# Substitutions in a minibinder against a Chloroflexota phage protein

The target is a phage protein from Chloroflexota, or possibly one domain of it. Its binding site is largely helical, with leucines and aromatic residues set among many charged side chains.

Target sequence: MLQQITIETSNINEFKPILLSALEREIHLVEYAILRTQERLAEFEKKFGMSTGEFERRFKPGDLEETLDFIEWWGEVKTLRLLDEKLTVVKAARIK

Starting binder, 85 residues: MKKKKSKEERLKRYLRVFFKQIKRRAKDFSEFIKEILSKALSSGGGNEEEAELAKRVVADAREVLREHGDLLLDILMDFVKEKLQ

A model of the two together, with the target as the first chain:
């Protein structure tokens, strides 16, 4: 379900480009954070010889010990999902 | 065996990791800020324009760091609710 907000401005021709530029910067920063998170996930996969998908399946039910590395790996997985969701929301916004 | 660690010890381990992640994120954004500022200075501009660009980049990066901290705190709260009854 799409939701709307209304923004009142005294000068839409000046305001709209500023708003679009701010959203573009936000997308860029979130994409950078996603890239760095993916790099860390790849580092964990290489270090432990296990895919992130396999790690998730084993860590959540408690089959894996809660080492500092595995806790960090789990935190990165959660972070990536939240960042991906945020990026999806921002990119799906329609500004007319 | 998996239950030998006290709830307090588990919380300490998760907190240690989450603060480590926050610190690493800050380092990553510091490097990102340096790259943006380097590009801005190479493109020219006076001292005052360069200073204003730097302030905006820092403000943007600070907000993203704050947001990541909030995400990590949400993850910690989920752990507390699910694991530390």
């Amino acid at each position: 379900m799409l939701q709307q907000i209304t923004i009142e401005t005294s000068n839409i021709n000046e305001f709209k480009p500023i708003l679009l530029s701010a959203l573009e910067r936000e997308i860029h920063l979130v994409e950078y954070a996603i890239l760095r998170t993916q790099e860390r996930l790849a580092e964990f996969e290489k270090k432990f010889g296990m895919s992130t998908g396999e790690f998730e399946r084993r860590f959540k039910p408690g089959d894996l010990e809660e080492t500092l590395d595995f806790i960090e790996w789990w935190g990165e997985v959660k972070t990536l999902r939240l960042l991906d969701e945020k990026l999806t929301v921002v990119k799906a916004a329609r500004i007319k | 065996m998996k239950k030998k660690k006290s709830k307090e010890e588990r919380l300490k381990r998760y907190l240690r990791v989450f603060f480590k992640q926050i610190k690493r994120r800050a380092k990553d954004f510091s490097e990102f800020i340096k790259e943006i500022l380097s590009k801005a200075l190479s493109s020219g501009g006076g001292n005052e324009e360069e200073a204003e660009l730097a302030k905006r980049v820092v403000a943007d990066a600070r907000e993203v760091l704050r947001e990541h901290g909030d995400l990590l705190l949400d993850i910690l709260m989920d752990f507390v609710k699910e694991k530390l009854q």

All structures and binding effects described here are computed, and none is measured. The binder meets the site with two helices. Its first helix runs from target Glu66, Leu68 and Glu72 to target Arg36 and Tyr32, while its second reaches target Arg25, Leu29, Leu82 and Leu83. Each mutant is built on the running best, initially the starting design, and compared with it. Substitutions always refer to the binder.

## Lys2Asp

Lys2 lies in a binder loop and makes no lasting contact with the target. The Lys2Asp mutant's predicted affinity stays level with the running best. Aspartate is equally out of reach, which probably explains why reversing the charge matters so little. Lysine stays.

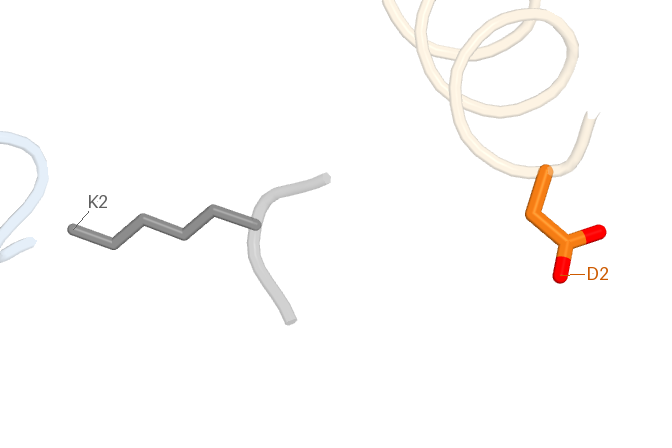
Lys2Asp, with the old binder laid onto the new pose, the old side chain gray and the new one orange; target residues, blue in close-ups, are too distant to appear. In every panel, a dashed line is a polar contact in that particular model; the discussion ignores those that don't recur across predictions.

## Glu31Asp

Glu31, in the first helix, only grazes target Arg36. When Glu31Asp is applied, binding should persist essentially unchanged. The shorter acid brushes target Tyr32 instead, apparently trading one marginal contact for another, and is not kept.

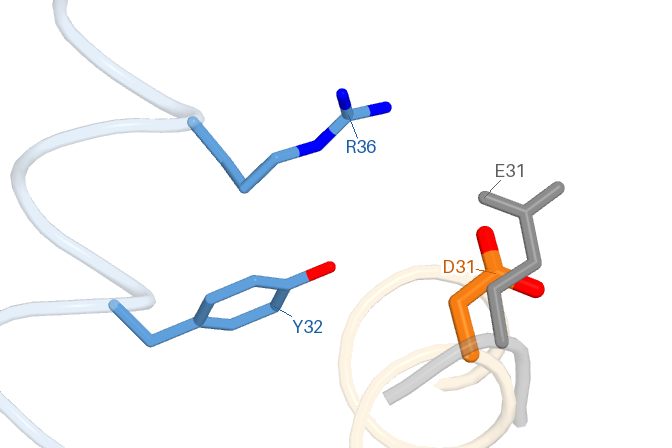
Glu31Asp with target Tyr32 and Arg36.

## Gln21Met and Phe79Gln

Gln21, in the first helix, hydrogen-bonds to target Glu76 and the backbone of target Glu72. Phe79, in the second, has no stable partner. The double mutant is predicted to be a tighter binder and becomes the running best. Met21 lies against target Glu72, Gly75 and Glu76, while Gln79 meets target Trp74. Flexible methionine may suit the hollow left by glycine's missing side chain, but either substitution could account for the gain.

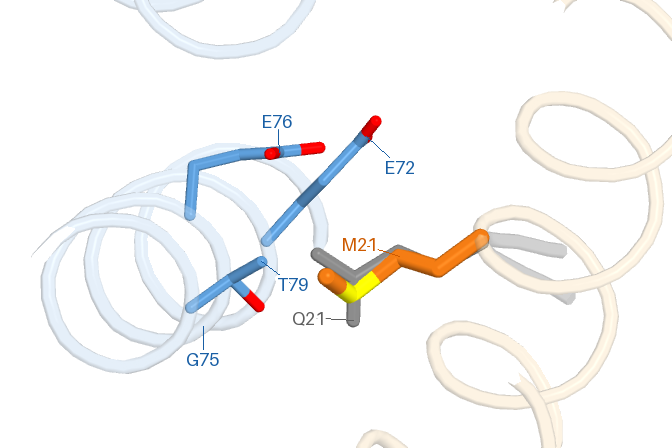
Gln21Met with target Glu72, Gly75, Glu76 and Thr79.

## Phe32Tyr and Glu82Gln

Phe32, in the first helix, rests against target His28, Leu29 and Tyr32; Glu82, in the second, is unengaged. Given these substitutions, the model expects roughly unaltered binding. The new tyrosine keeps target Leu29 and Tyr32 but loses His28, and Gln82 finds no partner. The added hydroxyl appears to offer nothing, and neither change is retained.

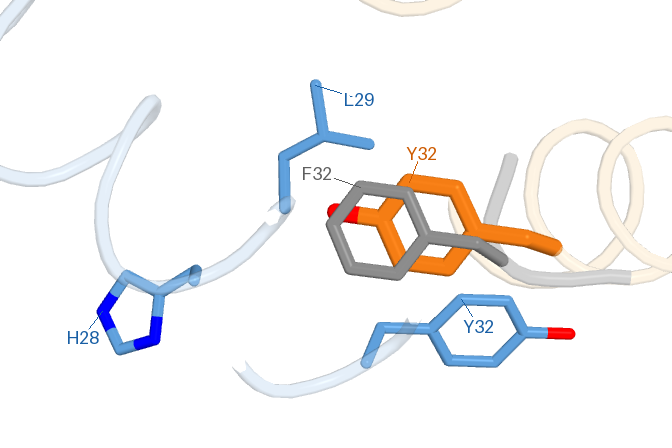
Phe32Tyr with target His28, Leu29 and Tyr32.

## Glu82Tyr

Glu82, still without a regular target contact, is replaced by an aromatic residue. One would expect this mutant to bind about as tightly as the running best. Tyrosine reaches the backbone of target Lys60 with a hydrogen bond, perhaps too exposed to outcompete water. Glutamate remains.

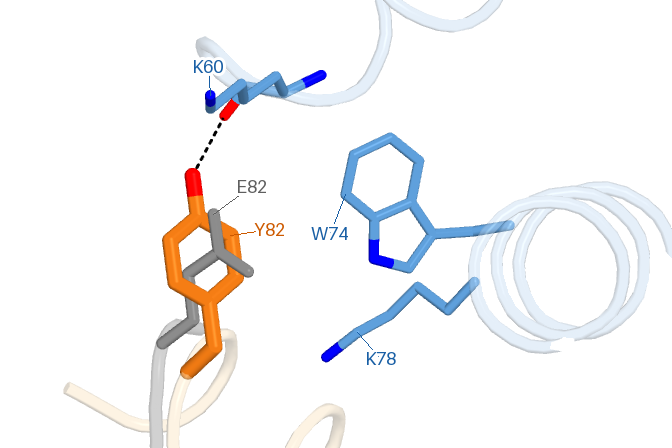
Glu82Tyr with target Lys60, Trp74 and Lys78.

## Asp78Glu

Asp78, in the second helix, has no persistent contact with the target. The predicted outcome of Asp78Glu is no appreciable change in engagement. The extra methylene allows a salt bridge to target Lys78, but surface ion pairs often barely repay the cost of shedding water. The running best stands.

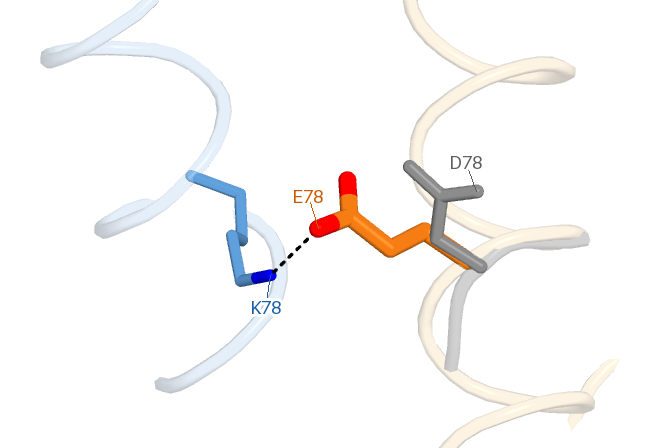
Asp78Glu with target Lys78.

## Arg10Leu, Arg25Asn and Phe32Glu

In the first helix, Arg10 pairs with target Glu66, Arg25 bonds to target Thr37 and Glu76, and Phe32 covers target His28, Leu29 and Tyr32. The triple mutant's computed affinity stays close to the running best. Leu10 rests against target Glu66, Asn25 skims target Arg40, and Glu32 hydrogen-bonds to target His28 while still touching Tyr32. New contacts elsewhere, including binder Phe29 with target Tyr32, may offset the lost salt bridges. The set is not adopted.

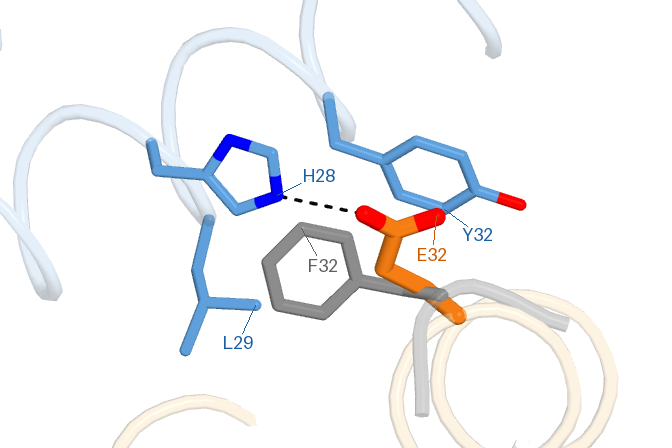
Phe32Glu with target His28, Leu29 and Tyr32.

## Val17Tyr, Phe32Ile and Glu67Met

Val17, in the first helix, nestles against target Leu68, Ile71 and Glu72, and Phe32 against target His28, Leu29 and Tyr32. Glu67, in the second, pairs with target Lys86 near the like-charged target Glu26. With all three replaced, binding should weaken greatly. No reliable pose emerges, so contacts cannot identify the cause. Crowding by tyrosine in valine's space is one possibility. The mutant is discarded.

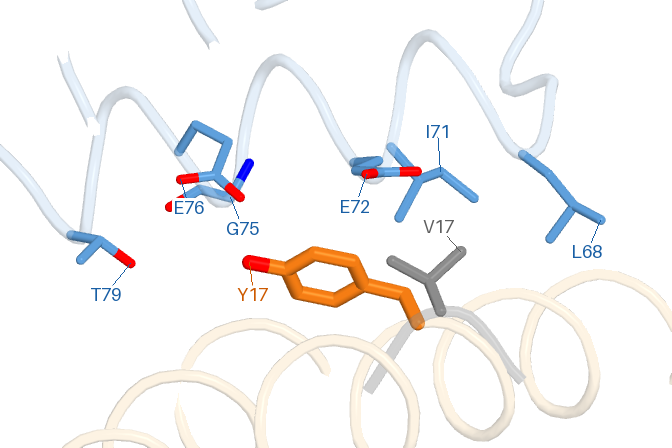
Val17Tyr with target Leu68, Ile71, Glu72 and Gly75.

## Arg24Phe, Phe29His and Phe32Asp

In the first helix, Arg24 bridges to target Glu72 and Glu76 while lying against target Arg40. Phe29 touches target Leu29, as does Phe32, which also meets target His28 and Tyr32. This mutant is predicted to be a far looser binder and is dropped. The model cannot place it with confidence. Removing both phenylalanines may strip the nonpolar cover from target Leu29, though no single substitution can be blamed.

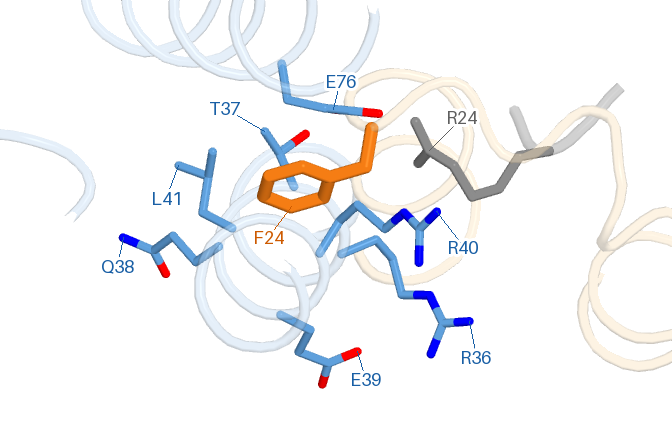
Arg24Phe, with the mutant laid onto the earlier design's pose, near target Arg36, Arg40 and Glu76.

## Lys20Leu

Lys20, in the first helix, lies along target Glu72 and forms a salt bridge with it. Given Lys20Leu, the model expects much the same binding. Leucine hardly reaches the glutamate, while binder Leu53 gains contact with target Arg25 and His28. The salt bridge seems dispensable or compensated, but lysine is retained.

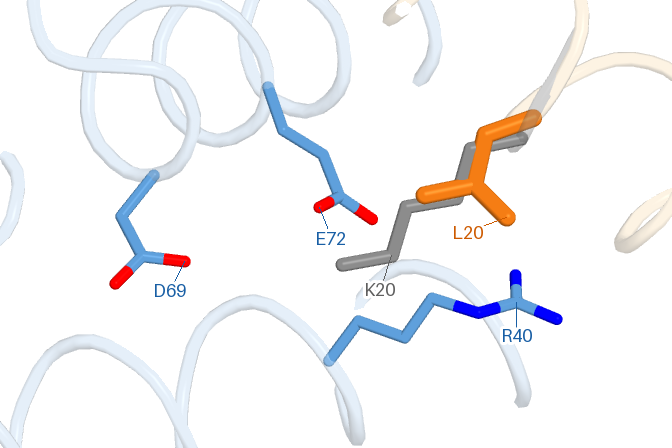
Lys20Leu with target Arg40, Asp69 and Glu72.

## Ile75Val

Ile75, in the second helix, contacts target Lys78 and Leu82. One would expect the Ile75Val mutant to bind far more tightly, and it becomes the running best. Valine sits against target Gly75 and Lys78. Binder Leu71 now reaches target Thr79, binder Asp78 meets target Lys78, and binder Lys83 bonds to the backbone of target Lys60, although binder Arg24 loses its bridge to target Glu72. Removing one methyl group probably lets the whole helix settle closer.

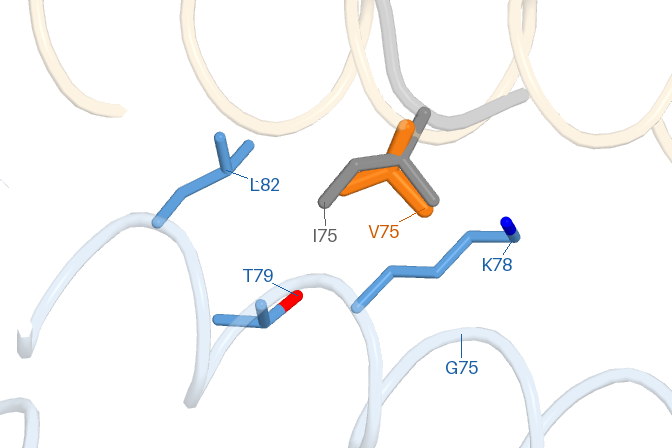
Ile75Val with target Gly75, Lys78, Thr79 and Leu82.

## Met21Glu, Phe29Tyr and Glu35Asp

In the first helix, Met21 spans target Glu72, Gly75 and Glu76, Phe29 touches target Leu29, and Glu35 brushes target Tyr32. The predicted effect on engagement is negligible. Glu21 pairs with target Arg40 but sits near the acidic Glu72 and Glu76, so attraction and repulsion may cancel. Tyr29 preserves the leucine contact, and Asp35 disengages. None is carried forward.

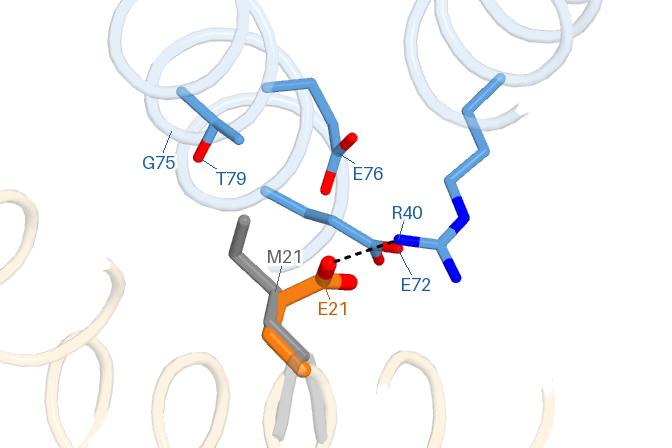
Met21Glu with target Arg40, Glu72, Gly75 and Glu76.

## Leu71Ile

Leu71, in the second helix, fits against target Thr79, Leu82 and Leu83. The Leu71Ile mutant's predicted affinity sinks below the running best. Isoleucine keeps both target leucines but loses the threonine. The two side chains are isomers, so shape is the likely cause: branching nearer the backbone seems to fill this patch less well. Leucine stays.

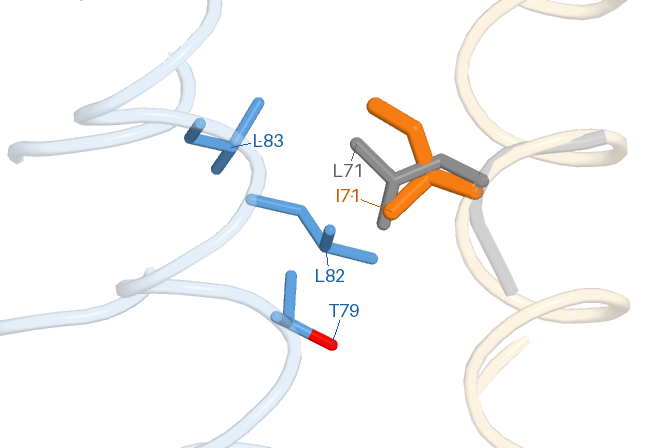
Leu71Ile with target Thr79, Leu82 and Leu83.

## Leu71Phe and Leu72Ala

Leu71 contacts target Thr79, Leu82 and Leu83, and its neighbor Leu72 just reaches Thr79. When both substitutions are applied, binding should weaken sharply. Phe71, like isoleucine, misses the threonine, and Ala72 has no partner. Binder Met21 also loses target Glu72 and Glu76, and binder Arg25 loses target Thr37. The bulky ring may displace the binder, or alanine may remove internal support. Both are rejected.

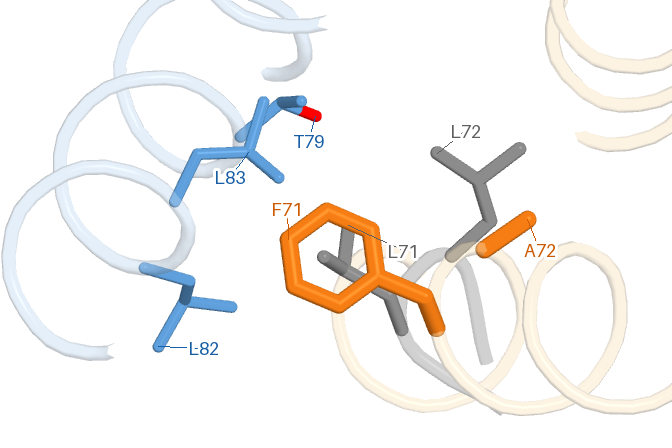
Leu71Phe and Leu72Ala with target Thr79, Leu82 and Leu83.

## Met21Ile and Asp78Ala

Met21 lies across target Glu72, Gly75 and Glu76, while Asp78 forms a salt bridge with target Lys78. The resulting binder is predicted to be much looser and is set aside. Ile21 touches only Glu72, and Ala78 touches nothing consistently. Binder Leu71 loses target Thr79 and binder Val75 loses target Gly75, suggesting that the close seating is undone. Branching at position 21 and loss of the acid could each contribute.

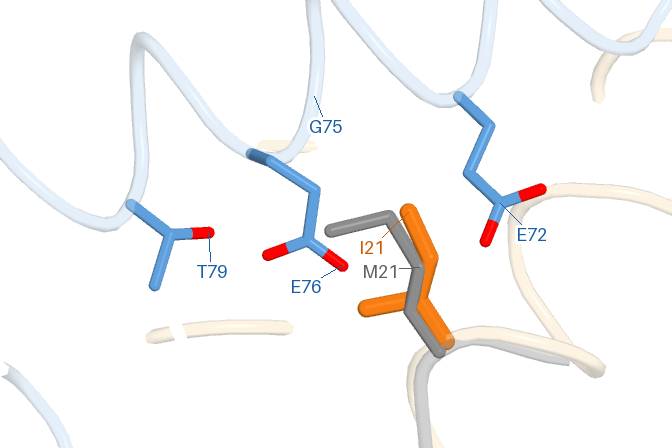
Met21Ile with target Glu72, Gly75, Glu76 and Thr79.

## Arg24Phe, Asp28Glu and Gln79Met

Arg24 lies against the like-charged target Arg40, and Asp28, one turn along, pairs with target Arg36. Gln79 touches target Lys78 and bonds to the backbone of target Ile71. Given this combination, the model expects little change in binding. Phe24 only grazes target Glu72, Glu28 shifts its salt bridge to target Arg40, and Met79 spreads over target Ile71, Trp74, Gly75 and Lys78. The broader packing may merely offset the lost hydrogen bond and other contacts. Phe24 is tolerated in this setting, but the running best stands.

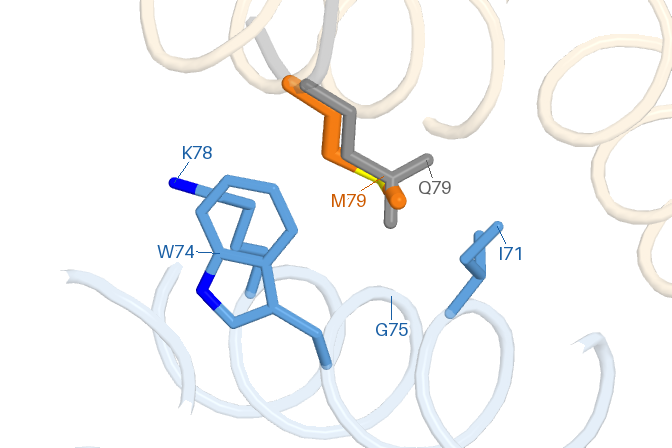
Gln79Met with target Ile71, Trp74, Gly75 and Lys78.

## Arg25His, Phe32Glu and Asp78Glu

Arg25 bonds to target Thr37 and Glu76, Phe32 covers target His28, Leu29 and Tyr32, and Asp78 pairs with target Lys78. One would expect this mutant to bind more tightly, and all three substitutions are carried forward. His25 hydrogen-bonds to target Arg40 and Glu76, Glu32 hydrogen-bonds to target His28, and Glu78 keeps the salt bridge. Binder Arg24 gains bridges to target Glu43 and Glu72. Histidine can both donate and accept hydrogen bonds, which may suit these oppositely charged partners. Glu32 and Glu78 appeared earlier in neutral mutants, but on a different background, so the credit cannot be assigned.

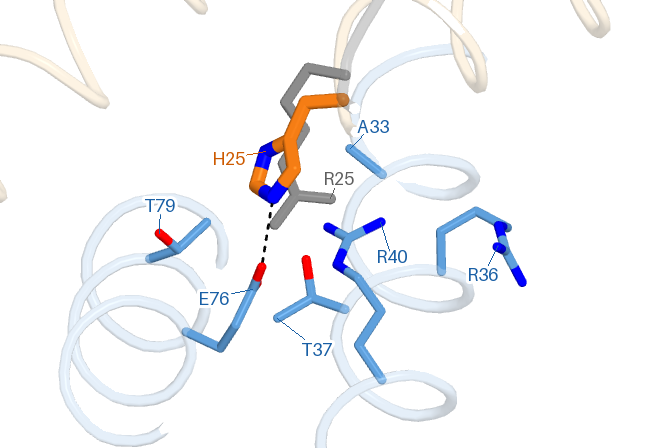
Arg25His with target Arg36, Thr37, Arg40 and Glu76.

## Val57Ile

Val57, in the second helix, makes only glancing contact with target Arg25. The predicted outcome of Val57Ile is improved engagement, making it the running best. Isoleucine sits properly against the arginine, its extra methyl group probably closing a gap beside the nonpolar stem of that side chain.

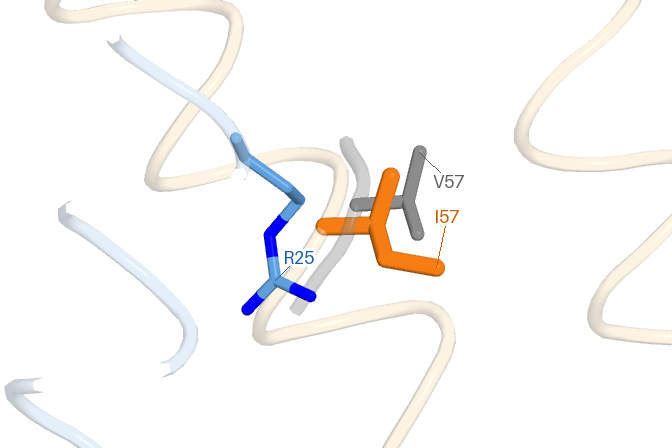
Val57Ile with target Arg25.

## Glu82Tyr and Lys83Arg

At the end of the second helix, Glu82 now touches target Trp74 and pairs with target Lys78. Lys83 contacts target Phe59 and Trp74 and bonds to the backbone of target Phe59 and Lys60. The mutant's predicted affinity stays about level with the running best. Tyr82 disengages, while Arg83 keeps Phe59, gives up Lys60 and Trp74, and pairs with target Glu66. The exchange appears even and is not kept.

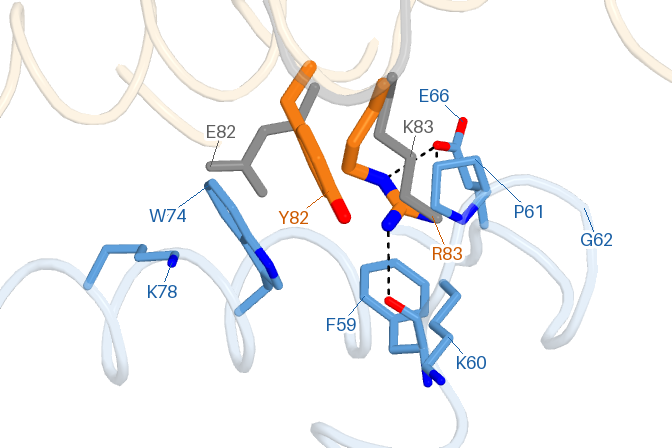
Lys83Arg and Glu82Tyr with target Phe59, Lys60, Glu66, Trp74 and Lys78.

## The final design and what the target favors

The best design overall carries Gln21Met, Arg25His, Phe32Glu, Val57Ile, Ile75Val, Asp78Glu and Phe79Gln. It is predicted to bind far better than the start, with a confidently modelled interface.

Final sequence: MKKKKSKEERLKRYLRVFFKMIKRHAKDFSEEIKEILSKALSSGGGNEEEAELAKRIVADAREVLREHGDLLLDVLMEQVKEKLQ

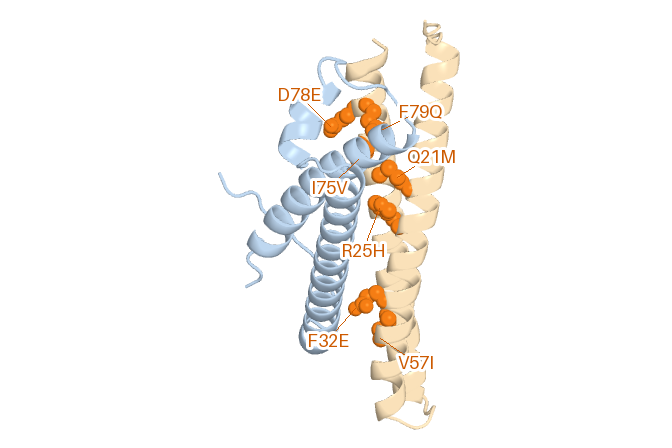
The whole final complex, with the target pale blue, the binder pale orange and side chains that differ from the start as orange spheres.

The predictions chiefly favor precise nonpolar fit, and the clearest evidence comes from single substitutions in the binder's second helix. Position 75 favors a small valine against target Gly75, position 71 a leucine spanning target Thr79, Leu82 and Leu83, and position 57 an isoleucine long enough to reach target Arg25.

Evidence in the first helix comes from combined changes and is less certain. It favors a compact Val17 against target Leu68 and Ile71, a long unbranched residue such as methionine at 21, and an aromatic ring at 29 over target Leu29. Polar residues complete the modelled interface: His25 meets target Arg40 and Glu76, Glu32 meets target His28, and acids at 28 and 78 face target Arg36 and Lys78.

The predictions argue against isoleucine at 71 or 75. More tentatively, they disfavor bulky rings at 17 or 71, branching at 21 together with loss of the acid at 78, and removing both aromatics at 29 and 32. An added surface hydrogen bond or salt bridge alone brings little predicted benefit, so the side chains that seat the helices closely deserve attention first.